Tuning a nanobody against a bacterial methyltransferase

An arginine sits beside a tyrosine on a loop of the target, methylphosphotriester-DNA--protein-cysteine S-methyltransferase, shown here as what may be a single domain. The binder is a nanobody. Every structure is computed, as is every verdict on whether a mutation helps, harms or preserves binding; nothing is measured.

Target: MIQNERIIDEYYKMLVEKNSKYEGIFFVGVKTTGIFCRPTCPAKKPKKENCEFFQTAKEATLASYRPCKRCQPVNYSPLS

Starting nanobody: QVQLQESGGGLVQPGGSLRLSCAASGRTSSINAMSWFRQAPGKEREFVATANWRNGRTFYADSVQGRFTVSRDNAKNTVYLQMNSLKPEDTAVYYCAITLLDSGYYEYDYWGQGTQVTVSS

Predicted starting complex, target first:
Amino acid sequence: MIQNERIIDEYYKMLVEKNSKYEGIFFVGVKTTGIFCRPTCPAKKPKKENCEFFQTAKEATLASYRPCKRCQPVNYSPLS
Amino acid sequence: QVQLQESGGGLVQPGGSLRLSCAASGRTSSINAMSWFRQAPGKEREFVATANWRNGRTFYADSVQGRFTVSRDNAKNTVYLQMNSLKPEDTAVYYCAITLLDSGYYEYDYWGQGTQVTVSS
């Protein structure tokens, strides 16, 4: 789990912007729903205080987040 | 299919307490999280509290931190909201919402019908 505040601020900004350059760079766990997503998930973005950030989908899964079925962050490839 | 039934709302004086309940029924074998939201007239629905069913973590909105407590009864598939030190600004319809392990998107899978909480002298 990402704990550096400056990196968290950067990743949240990129999540809000749905910046595709960050695909595979981070995953967002939404504390309120217990779901994790890719940076470009088309669903409504969560509030910053409700986010945790992970470098891999495996980390998010081990932290008890389930994968979002809309953006399907497990096994995603940016080149596909 | 899951149905959510809220209860425990009512009229209470400022400083008082209420305990809300939300029971999940139907296909409830794989609850991921259950949450409370509220909506006052003319305002957007806002997050209040959540209980993660898998790891037991709880989260609260800043406006209720320290006054409200969310808890769960796994055997009854029920989430509770203990509301203490109630203020007039807590007046709203309170909704229960759920995410399931085997369904859903980024958003909640099902919502309850709501229960009215009114804090007034």
């Amino acid at each position: 789990m990402i704990q550096n505040e400056r990196i968290i601020d950067e990743y949240y900004k990129m999540l809000v912007e749905k910046n595709s350059k960050y695909e595979g760079i981070f995953f967002v766990g939404v504390k309120t729903t217990g779901i994790f997503c890719r940076p470009t998930c088309p669903a409504k973005k969560p509030k910053k205080e409700n986010c945790e950030f992970f470098q891999t989908a495996k980390e998010a899964t081990l932290a008890s987040y389930r994968p979002c079925k809309r953006c399907q962050p497990v096994n995603y490839s940016p080149l596909s | 299919q899951v149905q959510l039934q809220e209860s425990g709302g009512g009229l209470v004086q400022p400083g008082g307490s209420l305990r809300l309940s939300c029971a999940a029924s139907g296909r409830t074998s794989s609850i991921n999280a259950m949450s409370w939201f509220r909506q006052a007239p003319g305002k957007e629905r806002e997050f209040v509290a959540t209980a993660n069913w898998r790891n037991g973590r709880t989260f609260y909105a800043d406006s209720v931190q320290g006054r409200f407590t969310v808890s769960r009864d796994n055997a009854k598939n029920t989430v509770y909201l203990q509301m203490n030190s109630l203020k007039p600004e807590d007046t709203a319809v309170y909704y229960c919402a759920i995410t399931l392990l085997d369904s859903g998107y980024y958003e909640y899978d099902y919502w309850g019908q709501g229960t009215q909480v009114t804090v007034s002298s």

That arginine is the target's R66. Numbering runs sequentially along each chain, not by an antibody scheme. Each trial mutates the running best, initially the starting nanobody, which has no reliable modelled placement on the target.

1. The binder's CDR3 takes T99S and Y105K, at positions with no dependable contacts yet. Which is predicted to bind more strongly, this variant or the running best? Result: The running best is predicted to be stronger, and it stays. The variant cannot be placed reliably either, so no contacts explain the difference.

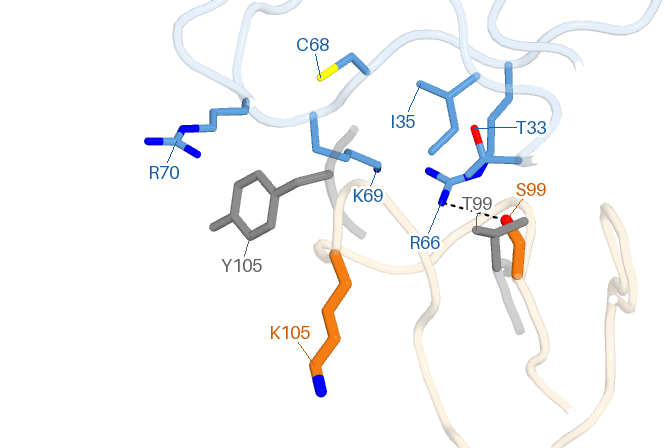
Y105K and T99S near the target's T33, R66, K69 and R70, with old side chains gray, new ones orange and target residues blue. In every panel, a dashed line is a polar contact in that particular model; the description keeps to bonds found in a majority of the models.

2. Y106K and E107D alter neighbouring CDR3 residues, again without established contacts. Is predicted binding weaker or stronger? Result: Neither, and the starting design is retained. K106 grazes the target's I35 and R66, and D107 grazes its T33, I35 and A43, perhaps too lightly to matter.

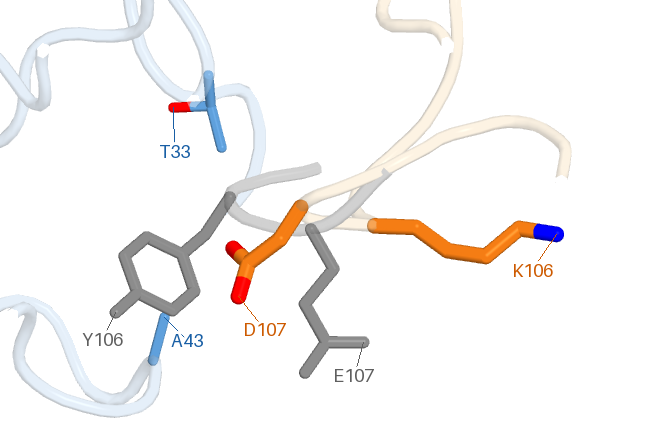
Y106K and E107D near the target's T33 and A43, with the old binder laid onto the new pose.

3. A33V enlarges a CDR1 side chain and S103G removes one from CDR3; neither old residue has a known partner. Is the binder predicted to be worse afterwards? Result: No, it is predicted to bind better, and both mutations carry forward. V33 rests against the target's T33, and the backbone of G103 hydrogen-bonds to the target's K69. Valine may add nonpolar contact while glycine lets the loop bend closer, but their shares cannot be separated.

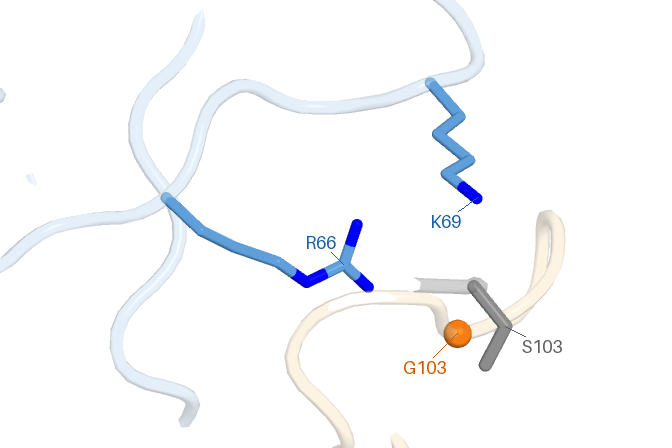
S103G beside the target's R66 and K69.

4. G103N, G104K and E107D all fall in CDR3. G103 bonds to the target's K69, G104 brushes its R66 and K69, and E107 lies against its T33. Which design is expected to bind more strongly? Result: The running best, by a wide predicted margin. The variant has no trustworthy placement. Replacing both glycines may stiffen the turn, and lysine brings positive charge toward an already positive patch.

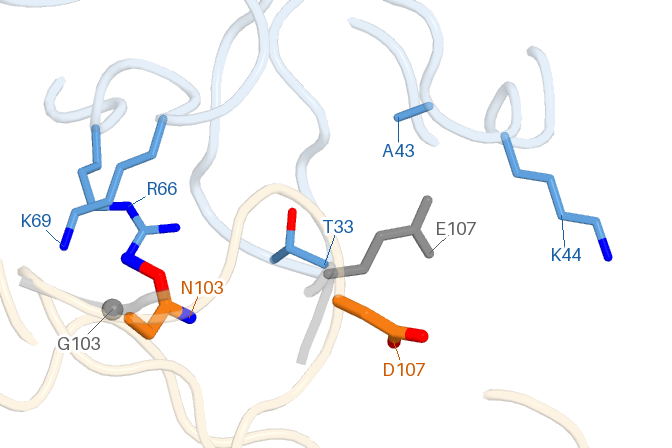
G103N and E107D with the target's T33, A43, K44, R66 and K69.

5. R54I and F59L in CDR2 accompany G103R. R54 contacts the target's S64 and hydrogen-bonds to its backbone, F59 leans on the target's K31, and G103 bonds to its K69. Weaker or stronger, by prediction? Result: Much weaker, so the variant is dropped. Its position on the target becomes uncertain. Arginine may be too bulky and too positive beside K69, though the CDR2 mutations could also contribute.

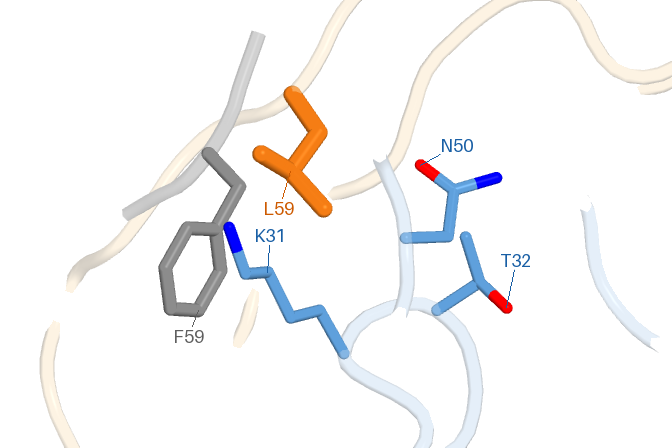
F59L near the target's K31, T32 and N50.

6. V33N, F59E and T99N span all three CDRs. V33 and T99 press against the target's T33, T99 also hydrogen-bonds to its backbone, and F59 meets the target's K31. Is this predicted to make a worse binder? Result: Yes, it is predicted to bind worse and is set aside. N33 and E59 keep the old partners, and N99 keeps the hydrogen bond without the packing. Elsewhere, the binder's S35 loses its bond to the target's T32 backbone, and the binder's D102 loses its bond to K69. Polar replacements for valine and phenylalanine may seat the binder less snugly.

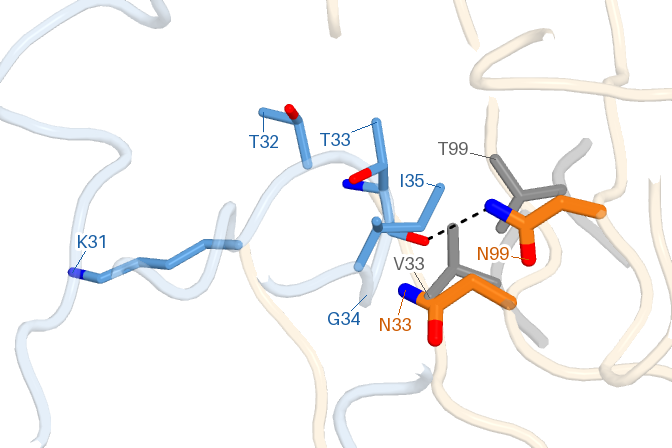
V33N and T99N along the target's K31 to I35.

7. D102S and G103S replace two CDR3 residues whose backbones hydrogen-bond to the target's K69. Which ranks higher in predicted binding, variant or running best? Result: The running best, by far. No dependable pose remains. Serine can make the same backbone bonds in principle, so the cause may be lost glycine flexibility or lost negative charge near the lysine.

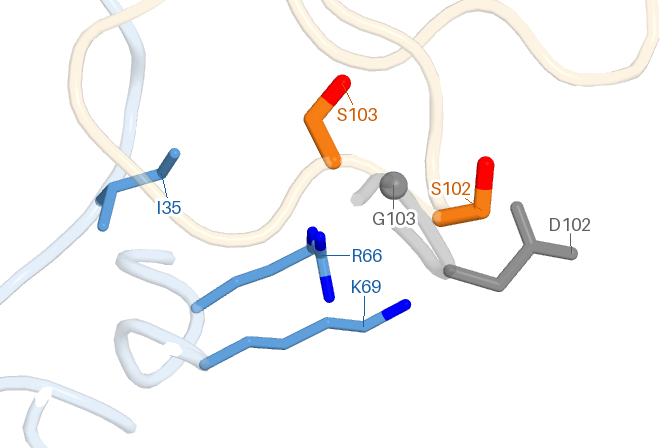
G103S and D102S near the target's I35, R66 and K69.

8. F59N comes with L101R and Y105D in CDR3. F59 rests on the target's K31, L101 skims its R66, and Y105 lies against its K69 and R70. Is binding expected to be weaker or stronger? Result: Far weaker in the prediction, and nothing is kept. The variant cannot be positioned with confidence. Aromatic rings can cover the long hydrocarbon stems of lysine and arginine, and losing two may outweigh any attraction the aspartate offers.

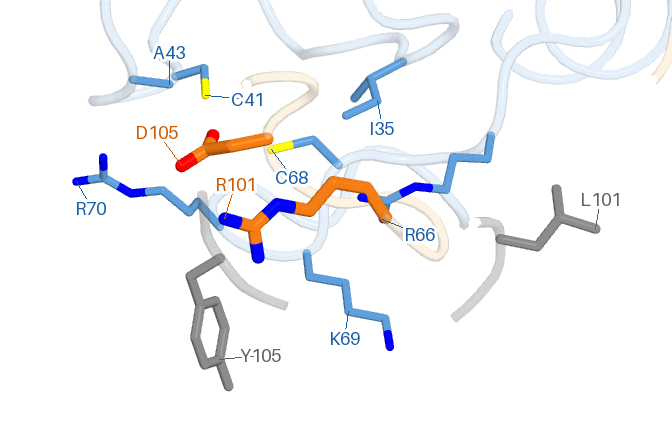
Y105D and L101R near the target's R66, K69 and R70, with the variant laid onto the earlier design's pose.

9. T50E and N52T in CDR2 join T99I. The binder's T50 sits against the target's T32, its N52 just reaches the target's S64, and T99 contacts and hydrogen-bonds to the target's T33. Is the modelled binder worse for it? Result: Yes, predicted binding is far worse, and the running best stands. The placement turns unreliable. Glutamate may be too long for the space beside T32, and isoleucine's side chain cannot hydrogen-bond.

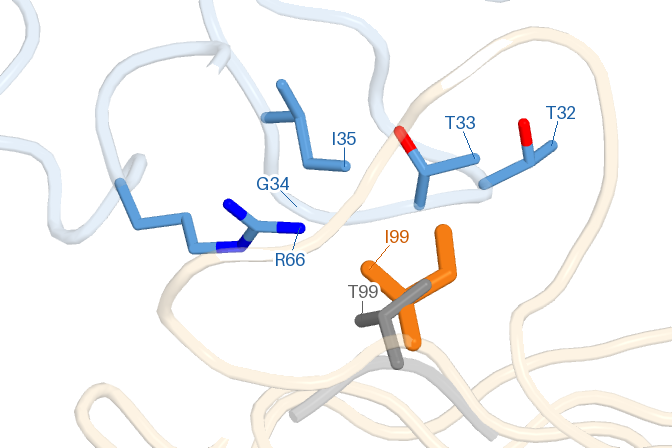
T99I near the target's T32 to I35 and R66, with the variant laid onto the earlier design's pose.

10. F59M, G103E and D109E change residues that respectively lean on the target's K31, bond to its K69 and, from CDR3, graze its R66. Which design has the stronger predicted binding? Result: The running best is far ahead and stays. The variant finds no convincing pose. Position 103 has now fared poorly with neutral, positive and negative side chains, suggesting a matter of shape more than charge, although it never changes alone.

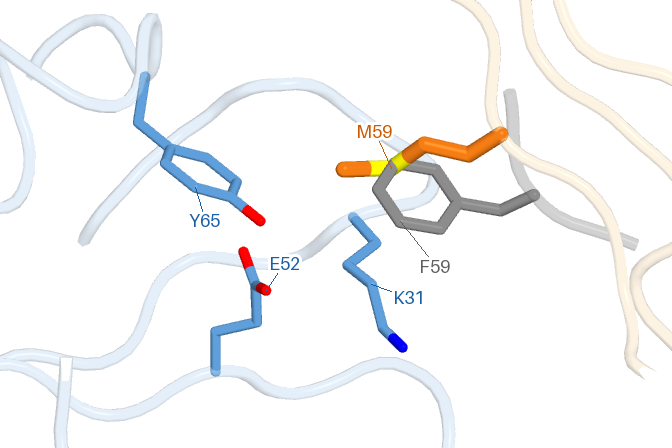
F59M near the target's K31, E52 and Y65.

11. R54Q accompanies T99N and L100F. R54 and T99 contact the target's S64 and T33 respectively, hydrogen-bonding to their backbones, while the backbone of L100 in CDR3 bonds to the target's R66. Weaker or stronger, as computed? Result: Stronger, and all three mutations enter the running best. Q54 only brushes S64, while N99 and F100 keep the hydrogen bonds. The binder's T50 gains a bond to the target's T32 backbone, and its G104 gains a backbone bond to R66. However, D102 loses its bond to K69, and framework residue D62 comes near the target's like-charged E49. A small reseating may explain the gain, which no one mutation can claim.

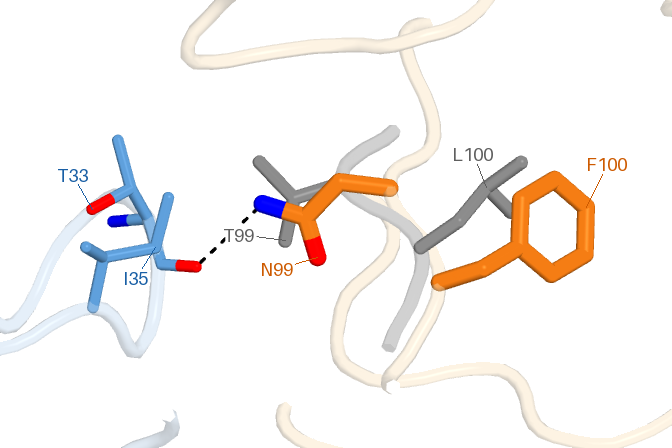
T99N and L100F beside the target's T33 and I35.

12. Q54R and F100L restore earlier residues, alongside G103D. Q54 lightly touches the target's S64, and the backbones of F100 and G103 bond to its R66 and K69 respectively. Is the binder predicted to be worse? Result: Yes, far worse, and the variant is discarded. R54 regains its contact and hydrogen bond with S64, L100 keeps the R66 bond, and the backbone of D103 bonds to R66 instead of K69. That switch suggests a distorted turn, though the reversions may share the blame.

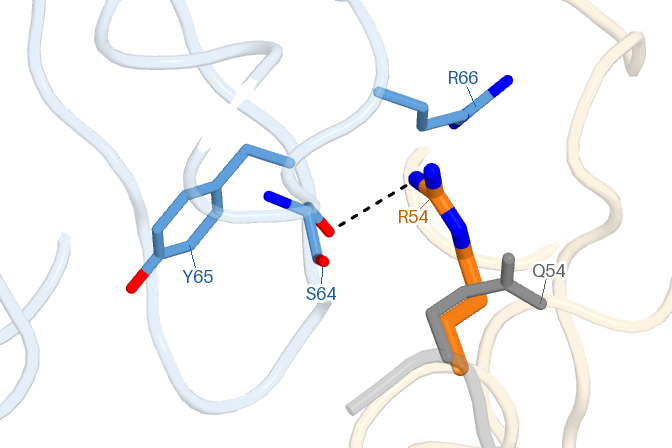
Q54R beside the target's S64, Y65 and R66.

13. N55I alters a CDR2 residue resting on the target's S64. Y108D alters a CDR3 residue that lies against the target's T33 and hydrogen-bonds to its T32 backbone. Which is expected to bind more strongly, variant or running best? Result: The running best, by a large predicted margin. The variant's placement is unresolved. Aspartate probably cannot match tyrosine's reach or surface, and isoleucine may suit the polar S64 poorly.

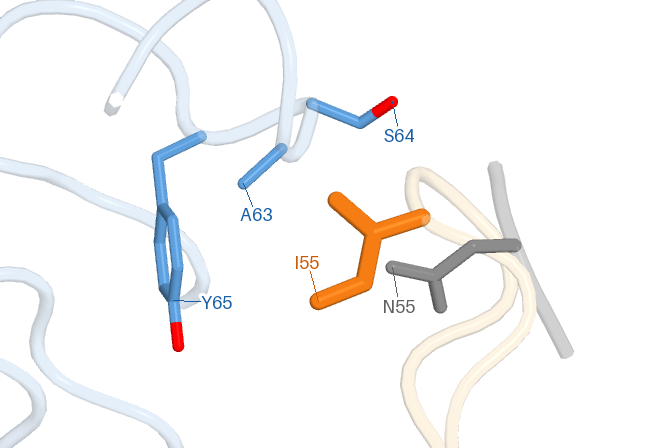
N55I near the target's A63, S64 and Y65.

14. Q54R is paired with N99D. Q54 grazes the target's S64, and N99 hydrogen-bonds to its T33 backbone. Is predicted binding weaker or stronger? Result: Weaker, so neither mutation is kept. R54 again contacts and bonds to S64, and D99 forms a salt bridge with the target's R66. Yet the bond from position 99 to T33 disappears, as does the one from the binder's G104 to R66. The new contacts apparently do not repay those losses.

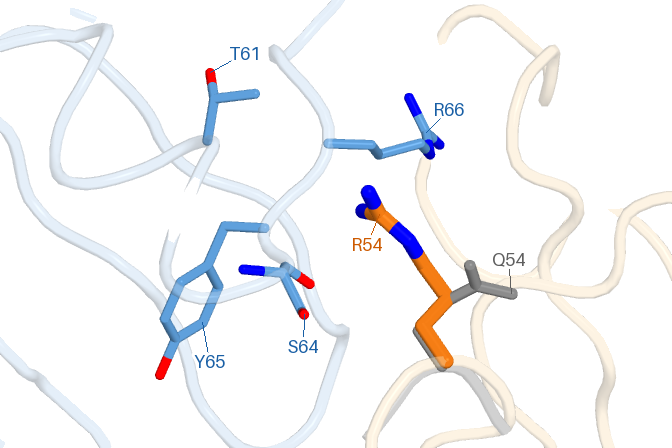
Q54R with the target's T61, S64, Y65 and R66.

15. N55S shortens the residue resting on the target's S64, and Y106K replaces one that skims its R66. Is this predicted to be a worse binder? Result: No, it is predicted to bind better, and both mutations carry forward. S55 now only brushes S64, and K106 still skims R66. The contacts do not explain the gain.

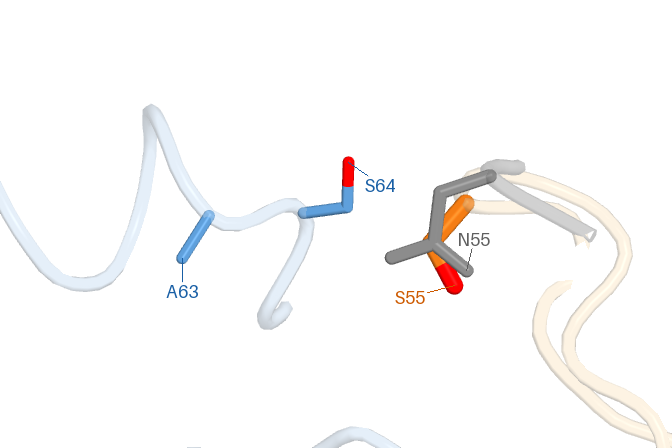
N55S beside the target's A63 and S64.

16. T50R, F59L and Y105R come together. The binder's T50 contacts the target's T32 and bonds to its backbone, F59 leans on its K31, and Y105 covers its K69 and R70. Which design is predicted to bind more strongly? Result: The running best, by far, and it stays. The variant cannot be placed dependably. Arginine may crowd T32 from position 50, and from position 105 it would face two positive side chains.

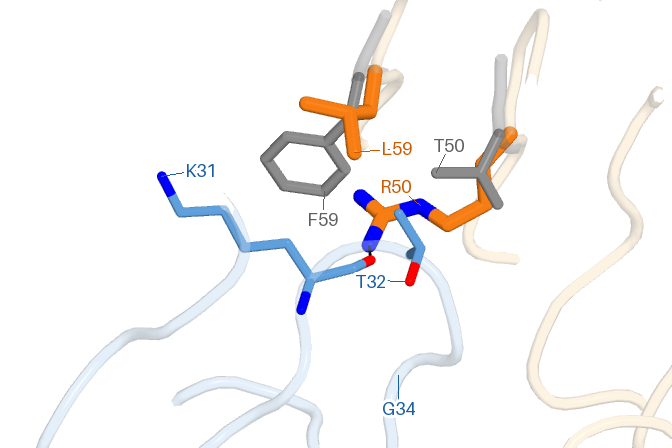
T50R and F59L near the target's K31, T32 and G34.

The best design overall comes from trial 15 and carries A33V, R54Q, N55S, T99N, L100F, S103G and Y106K. It is predicted to bind far better than the start, with moderate confidence in the modelled interface.

Final nanobody: QVQLQESGGGLVQPGGSLRLSCAASGRTSSINVMSWFRQAPGKEREFVATANWQSGRTFYADSVQGRFTVSRDNAKNTVYLQMNSLKPEDTAVYYCAINFLDGGYKEYDYWGQGTQVTVSS

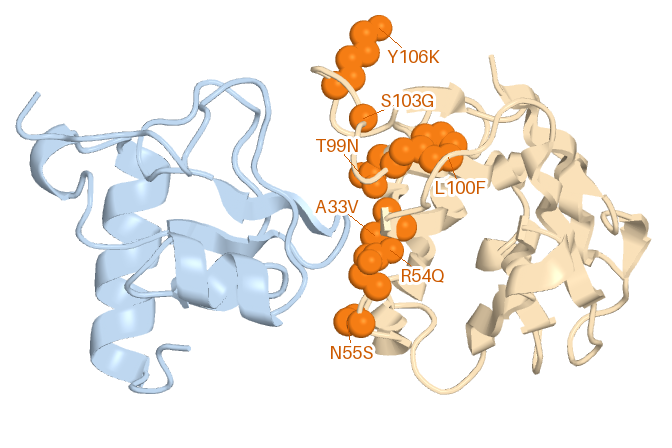
The whole final complex, target pale blue and binder pale orange, with side chains that differ from the start as orange spheres.

What does this target want? The predictions favor hydrogen bonds to the exposed backbone of its T32, T33 and G34, supplied by the binder's small polar N32, S35, T50 and N99 and the longer Y108. Around these, the binder's F47 and T50 fit against the target's T32, and V33, E107 and Y108 against its T33.

At the target's basic residues, the predictions favor aromatic rings and backbone bonds: the binder's F59 on K31, Y105 on K69 and R70, and the backbones of F100 and G104 bonded to R66, with glycine at 103. The binder's R57 adds a salt bridge to the target's E52. Light contact with the target's S64, from Q54 and S55, appears sufficient.

The predictions disfavor side chains at binder position 103, long charged residues at 50, and losing the rings at 59, 105 or 108, though each lesson rests on combined mutations. They also caution against trading backbone hydrogen bonds for a salt bridge to R66.